# Side-chain replacements in a minibinder against a DUF4265 protein

A tryptophan sits between two glycines and two prolines in a loop of the target, a DUF4265 domain-containing protein from Actinomycetes. This loop is part of the site for a helical minibinder of 93 residues. Every structure and binding effect described here is computed rather than measured.

Target sequence: MEHATKVHVRLAVEGGWPPVAFEEVSVKALGDHLYELASPPAFANRLAVGDVVRVVHHGSPEQVWVDSIIESSGHSTVRVVFFRAAGQDSEDNLRRELVRLGAKIHETTLDGMISVDIPAEVDYEAVRTVLQEGESRNFWEFDEGAISSLHDRDA

Starting binder: SELEEKIKRLEDVLESFFDIYEKLKEELFGSEEEEENKKARKLFVDRIVVIGYRFGLNEGMTREEILKVLKENMKKFGVSDERVVEVVNENFN

Folding the sequences together gives this model.
Amino acid sequence: MEHATKVHVRLAVEGGWPPVAFEEVSVKALGDHLYELASPPAFANRLAVGDVVRVVHHGSPEQVWVDSIIESSGHSTVRVVFFRAAGQDSEDNLRRELVRLGAKIHETTLDGMISVDIPAEVDYEAVRTVLQEGESRNFWEFDEGAISSLHDRDA
Amino acid sequence: SELEEKIKRLEDVLESFFDIYEKLKEELFGSEEEEENKKARKLFVDRIVVIGYRFGLNEGMTREEILKVLKENMKKFGVSDERVVEVVNENFN
Repeated sequence: MEHATKVHVRLAVEGGWPPVAFEEVSVKALGDHLYELASPPAFANRLAVGDVVRVVHHGSPEQVWVDSIIESSGHSTVRVVFFRAAGQDSEDNLRRELVRLGAKIHETTLDGMISVDIPAEVDYEAVRTVLQEGESRNFWEFDEGAISSLHDRDA
Repeated sequence: SELEEKIKRLEDVLESFFDIYEKLKEELFGSEEEEENKKARKLFVDRIVVIGYRFGLNEGMTREEILKVLKENMKKFGVSDERVVEVVNENFN
């Protein structure tokens, strides 16, 4: 991908999260006001890598805003905030496990926070199990920002 | 002691989230949407209380032990003892 651009997403702040009202996300233009998400959002919900979104232009100076999701890619998005008290080993181990499972890690601008792209073919139950185990041990918190229908298995 | 170690870990978690708060405050100054961001940051301080309390429970600390730590550590960030208790009551029990 030689060309990436950024579009804005208005965030729904609920229960004190996220701590900002807006986020810029990386996208690739498809034409006709359509864009494909290029990285997993740090805060925005319901958006995943590869999703096709429609945008609108708004403001002065003009900015480009996500208006609607046109097509789901089947990818999912999770975010992890590492607890410093758990030490570097817990973070290193999770990063290795996520990569082994096929997830793609994106560093955020916030120290100790990662955003994770989960491709459609990945066994999300395995990913969730690793994340839940670490959360129960007080190694981190995580959230399921966007869980695609391919990963949202009804038990 | 075990309790002292748990307290230190809880304090470290609280500091990590306040570092996030300070980073975001610094980066967002001067935005036309500044008032929306101020509101979000104000609510985030309450969220730190929730995260800290849950962390303490997972460490096996009692409510009284956790509240003592939260009250001491949240004061310097503008959160009253009363607000700490209120937030915990609203989110647990």

Each candidate is compared with the parent sequence, meaning the best design up to that point. All replacements are in the binder.

## Leu43 to Tyr

Leu43, on helix 2, grazes target Val13 and Gly16. With tyrosine here, predicted binding goes down. The ring brushes only Gly16, and contacts shift elsewhere, with binder Ile20 leaving target Leu110. The extra bulk may disturb the fit without adding useful packing of its own.

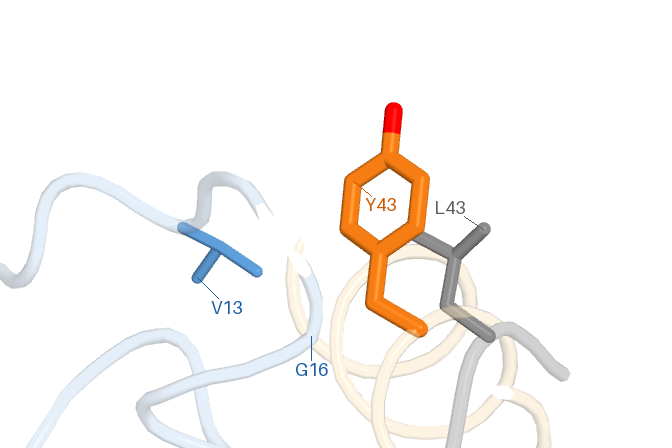
Leu43 to Tyr beside target Val13 and Gly16, with the old side chain gray, the new one orange and target residues blue. Dashes in these pictures mark polar contacts in a single prediction; a bond that most other predictions lack is treated as absent in the text.

## Phe44 to Thr

Phe44, on helix 2, rests against target Trp17 and Pro19. Threonine seems to hurt modelled binding, and the binder can no longer be placed reliably. A small polar side chain probably cannot cover the tryptophan and proline rings as an aromatic face does.

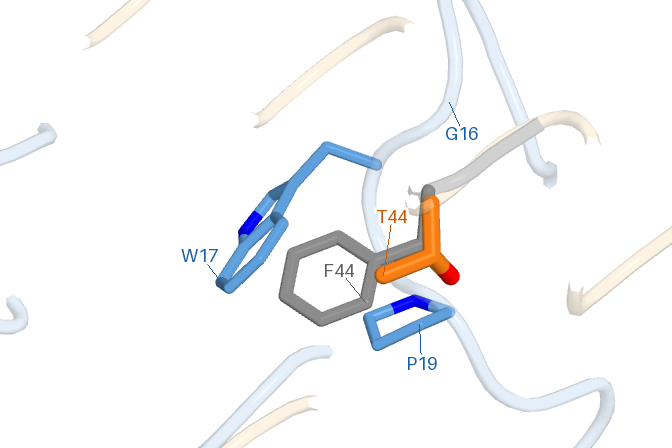
Phe44 to Thr, with target Gly16, Trp17 and Pro19.

## Phe17 to Ser

Binder Phe17, on helix 1, lies against target Val81 and Phe83. The computed verdict on serine is that binding worsens. No dependable arrangement of the complex emerges, plausibly because serine leaves this hydrophobic patch uncovered.

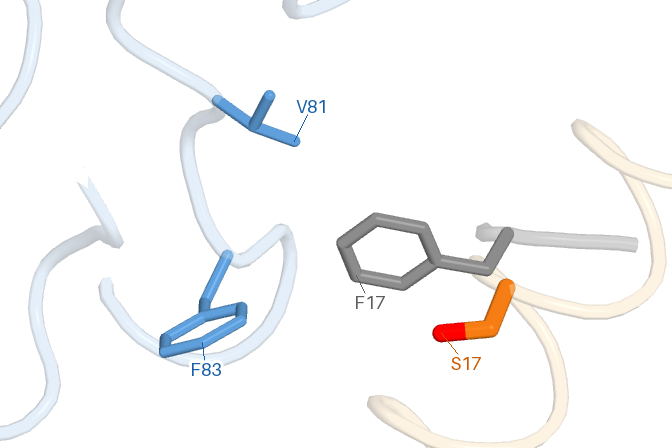
Phe17 to Ser, with target Val81 and Phe83.

## Asn37 to Tyr

Asn37, on helix 2, hydrogen-bonds to the backbone of target Ala21. When tyrosine is introduced, the predicted complex is weaker. Tyr37 finds no lasting partner, and although some contacts form elsewhere, binder Glu33, Ala40 and Arg47 lose their packing against target Phe22, Val13 and Gly16, respectively. The ring is probably too large to sit where the short amide meets the backbone.

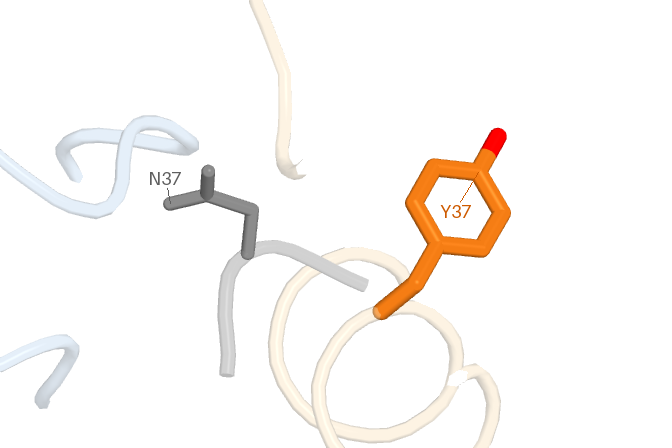
Asn37 to Tyr, with the old binder superimposed on the new pose.

## Arg47 to Trp

Arg47, on helix 2, lies over target Gly16. With tryptophan, expected binding drops, even though the indole reaches both Gly16 and Trp17 of the target. The added surface may not repay the loss of a flexible, positive side chain near target Glu141.

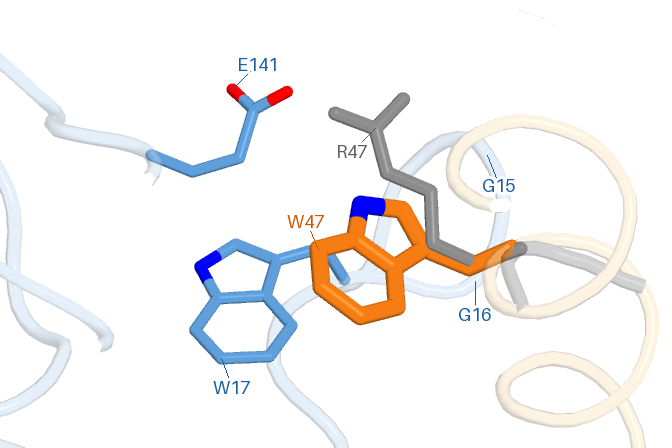
Arg47 to Trp, with target Gly15, Gly16, Trp17 and Glu141.

## Leu43 to Val and Glu59 to Lys

On helix 2, Leu43 lightly touches target Val13 and Gly16, while Glu59 hydrogen-bonds to target Asn138. Valine and lysine together seem to hurt predicted binding severely, leaving the binder's position uncertain. Lysine cannot accept a hydrogen bond as glutamate can, which is one possible cause, but this candidate does not separate the two replacements.

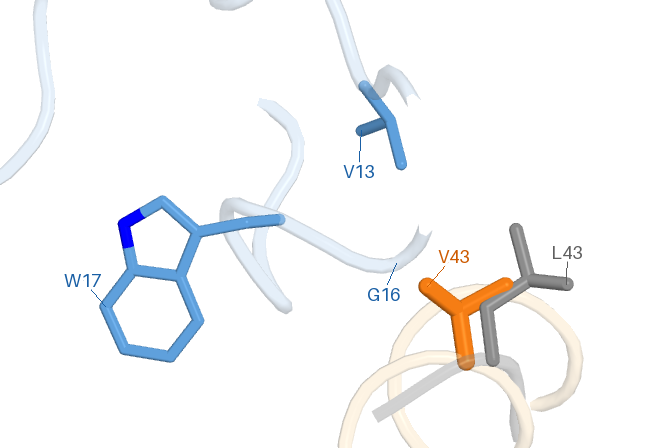
Leu43 to Val, with target Val13, Gly16 and Trp17.

## Glu59 to Lys and Met74 to Phe

Glu59, the partner of target Asn138, again becomes lysine, while Met74, on helix 3 and without steady target contact, becomes phenylalanine. The verdict is much worse computed binding, with no trustworthy placement. Suspicion falls on the lysine shared with the previous candidate, although Phe74 could also disturb the binder's own fold.

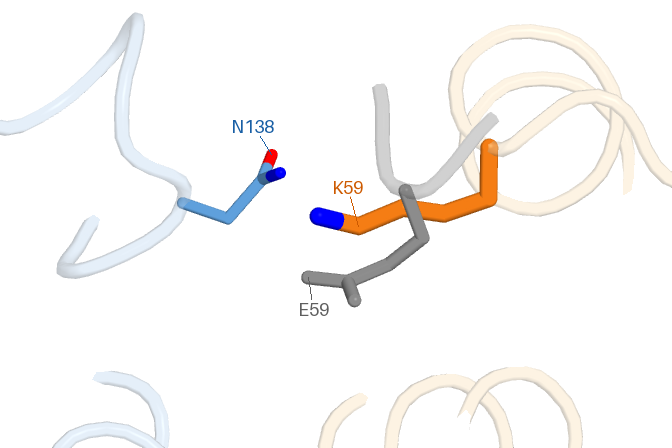
Glu59 to Lys, with target Asn138.

## Phe55 to His

Phe55, on helix 2, presses against target Phe83 and Asn138 and makes a backbone hydrogen bond to the latter. When histidine is introduced, the modelled complex is far weaker and its geometry is unresolved. Histidine is aromatic but smaller and more polar, so the position appears to need a substantial hydrophobic ring.

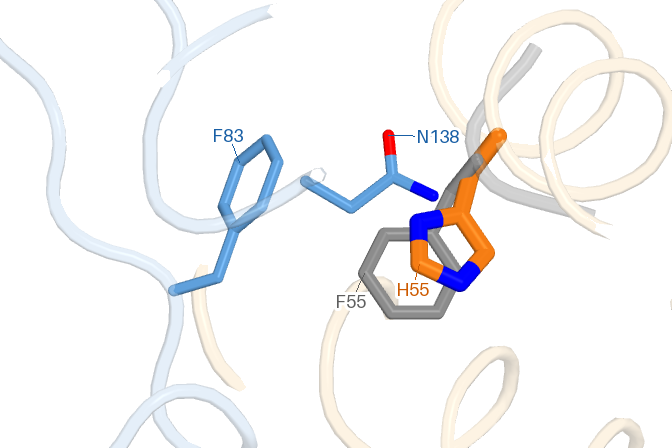
Phe55 to His, with target Phe83 and Asn138.

## Arg47 to Leu

Arg47, which covers target Gly16, now becomes leucine, and predicted binding falls. Leu47 contacts target Gly16 and Trp17, while binder Ile20 and Ile51 lose touch with target Leu110 and Glu141, respectively. Both hydrophobic replacements reach Trp17 without benefit, suggesting that arginine's charge or hydrogen bonding matters more here.

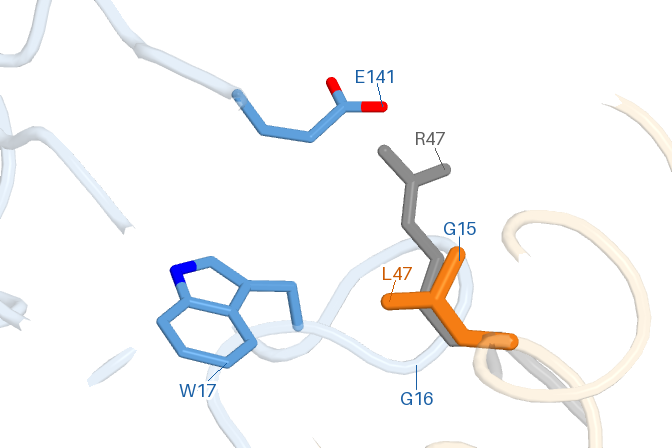
Arg47 to Leu, with target Gly15, Gly16, Trp17 and Glu141.

## Glu27 to His and Asn58 to Ser

Glu27, on helix 1, skims target Thr109, whereas Asn58, on helix 2, both packs against and hydrogen-bonds to target Asn138. Histidine and serine together appear to harm computed binding. His27 has no stable contact, Ser58 scarcely reaches Asn138, and binder Phe55 loses its backbone bond to that residue. Loosening around Asn138 may outweigh new polar contacts from helix 1 to target Arg84, though neither replacement is tested alone.

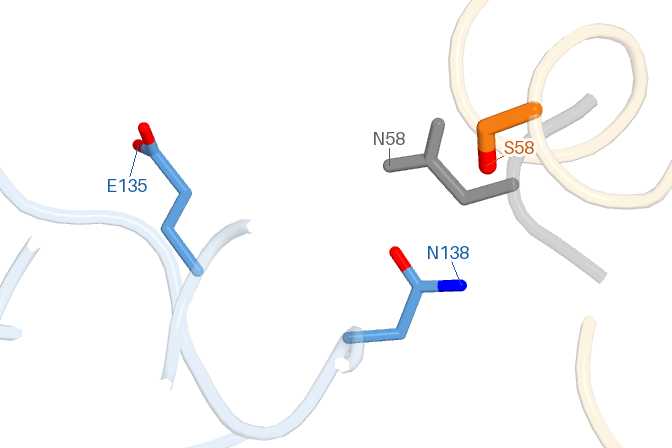
Asn58 to Ser, with target Glu135 and Asn138.

## Glu15 to Trp

Glu15, on helix 1, makes only glancing contact with target Arg84. The verdict for tryptophan is that predicted binding holds about steady. The indole also just brushes Arg84, as might be expected of a position on the rim. The starting design remains the parent sequence.

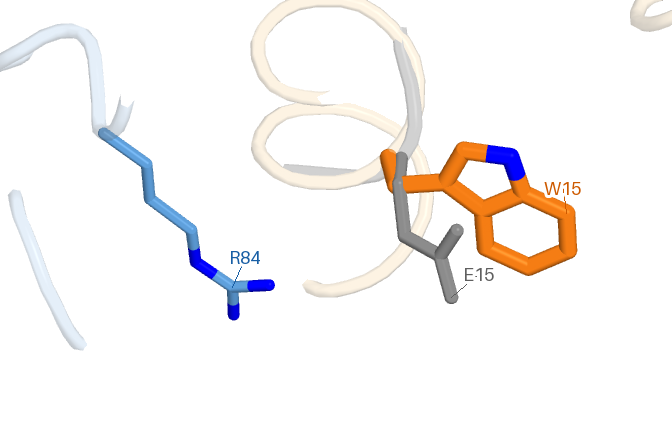
Glu15 to Trp, with target Arg84.

## Asp12 to Leu

Asp12, on helix 1, sits against target Ala85. When leucine is introduced, the predicted complex is tighter. Leu12 keeps that contact and also lies along target Arg84. A nonpolar side chain probably suits the alanine methyl group and the arginine's hydrocarbon stem better than a carboxylate, which is costly to strip of water. Leu12 is carried forward in the parent sequence.

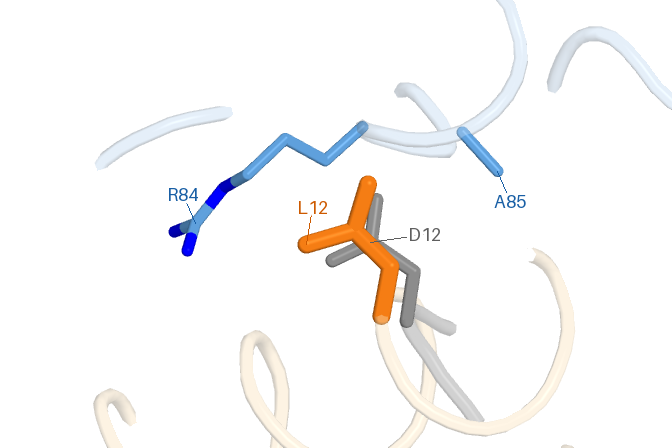
Asp12 to Leu, with target Arg84 and Ala85.

## Arg54 to Leu

Arg54, on helix 2, forms a salt bridge with target Glu141. With leucine, modelled binding goes down sharply. Leu54 makes no persistent contact, and binder Asn58 loses its packing against target Asn138. The likely cause is the missing ion pair, for which leucine has neither the charge nor the reach.

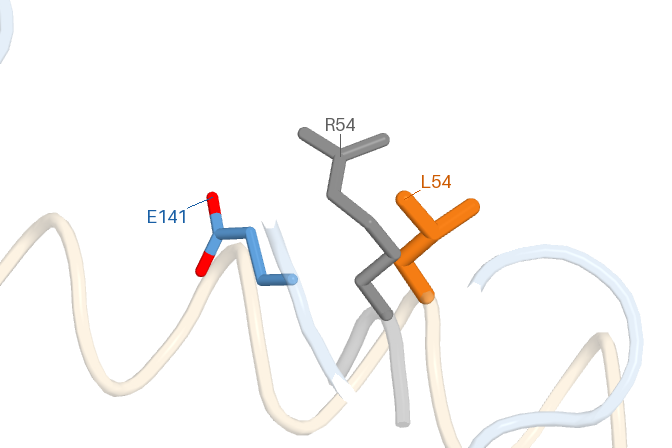
Arg54 to Leu, with target Glu141.

## Glu59 to Arg

Glu59, hydrogen-bonded to target Asn138, is now replaced on its own. Arginine seems to hurt predicted binding badly, and no convincing bound position is found. This agrees with both lysine-containing candidates and suggests that the site needs a hydrogen-bond acceptor, disfavors positive charge, or both.

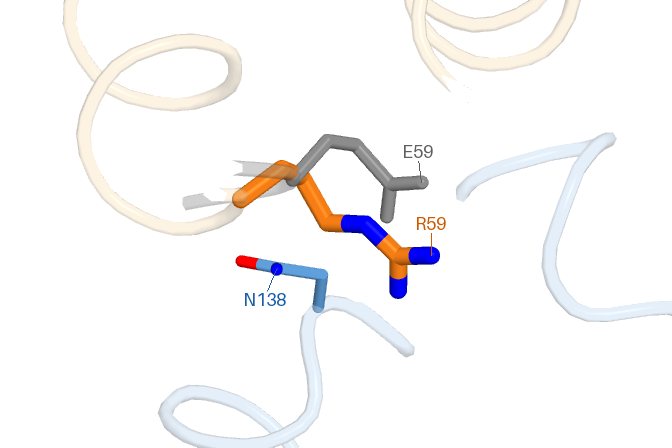
Glu59 to Arg, with target Asn138.

## Glu32 to Leu and Glu33 to Phe

In the loop between helices 1 and 2, Glu32 has no regular partner and Glu33 leans on target Phe22. The computed verdict on leucine and phenylalanine together is improved binding. Leu32 meets target Pro61 and Gln63, while Phe33 settles among target His8, Phe22 and Trp65. Nonpolar side chains probably cover this ring-rich surface better than glutamates do, although their separate contributions are unknown. Both join Leu12 in the parent sequence.

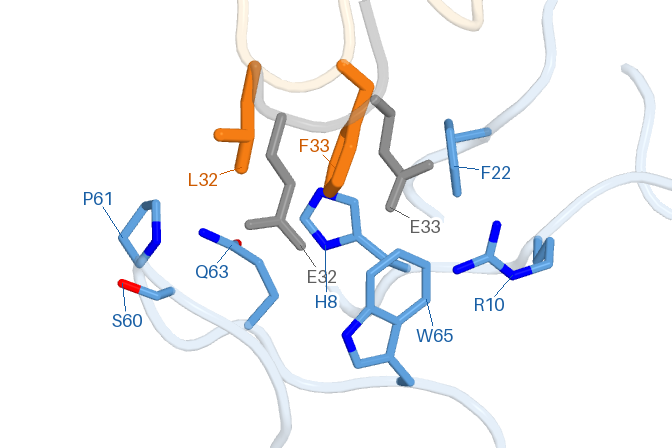
Glu32 to Leu and Glu33 to Phe, with target residues including His8, Phe22, Pro61, Gln63 and Trp65.

## Val13 to Ala

Binder Val13, on helix 1, abuts target Phe83. When alanine is introduced, the complex is predicted to be tighter. Ala13 still touches Phe83, and binder Ser16 loses packing against target Arg84, so the contacts do not explain the gain. A smaller side chain may seat more easily, and alanine generally favors a helix more than valine does. The replacement is kept.

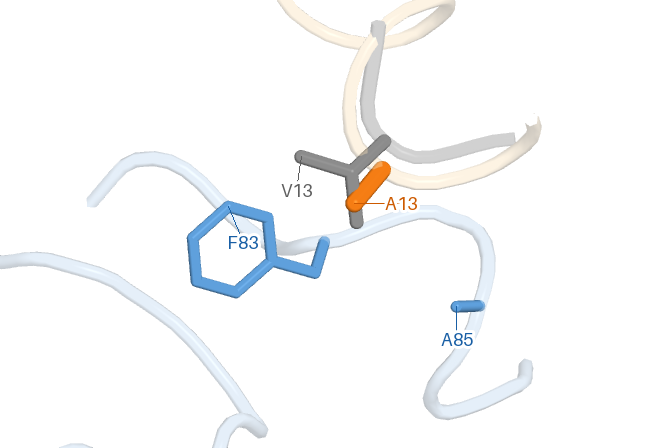
Val13 to Ala, with target Phe83 and Ala85.

## The binder with Leu12, Ala13, Leu32 and Phe33

The best design of the series combines Asp12 to Leu, Val13 to Ala, Glu32 to Leu and Glu33 to Phe. Its predicted binding is far better than that of the starting binder, and its interface is modelled with confidence.

Final sequence: SELEEKIKRLELALESFFDIYEKLKEELFGSLFEEENKKARKLFVDRIVVIGYRFGLNEGMTREEILKVLKENMKKFGVSDERVVEVVNENFN

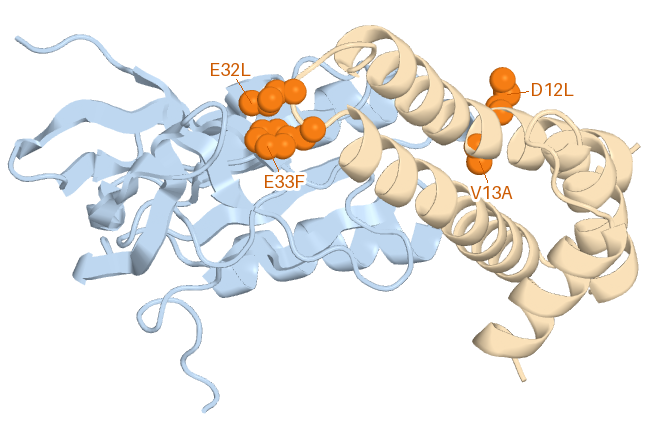
The final complex, with the target pale blue, the binder pale orange and side chains that differ from the start as orange spheres.

## What this target wants from a binder

The predictions favor three phenylalanine anchors: binder Phe17 against target Val81 and Phe83, Phe44 against target Trp17 and Pro19, and Phe55 against target Phe83 and Asn138. Around them, they favor leucine at binder position 12, a small alanine at 13, and the leucine and phenylalanine pair at 32 and 33, which extends the interface toward target Pro61 and Trp65.

Polar contacts appear to matter as well. The preferred designs keep binder Arg54 paired with target Glu141, Asn37 bonded to the backbone of target Ala21, and Glu59, probably with Asn58, bonded to target Asn138. They also keep Arg47, which in the final model hydrogen-bonds to the backbone of target Gly15.

The predictions disfavor smaller, more polar residues at the anchors, tyrosine at binder positions 37 or 43, hydrophobic replacements for Arg47 or Arg54, and positive charge at 59. Position 15 tolerates tryptophan without gain. Added hydrophobic surface is expected to help where it meets nonpolar parts of the target and displaces no hydrogen bond or salt bridge.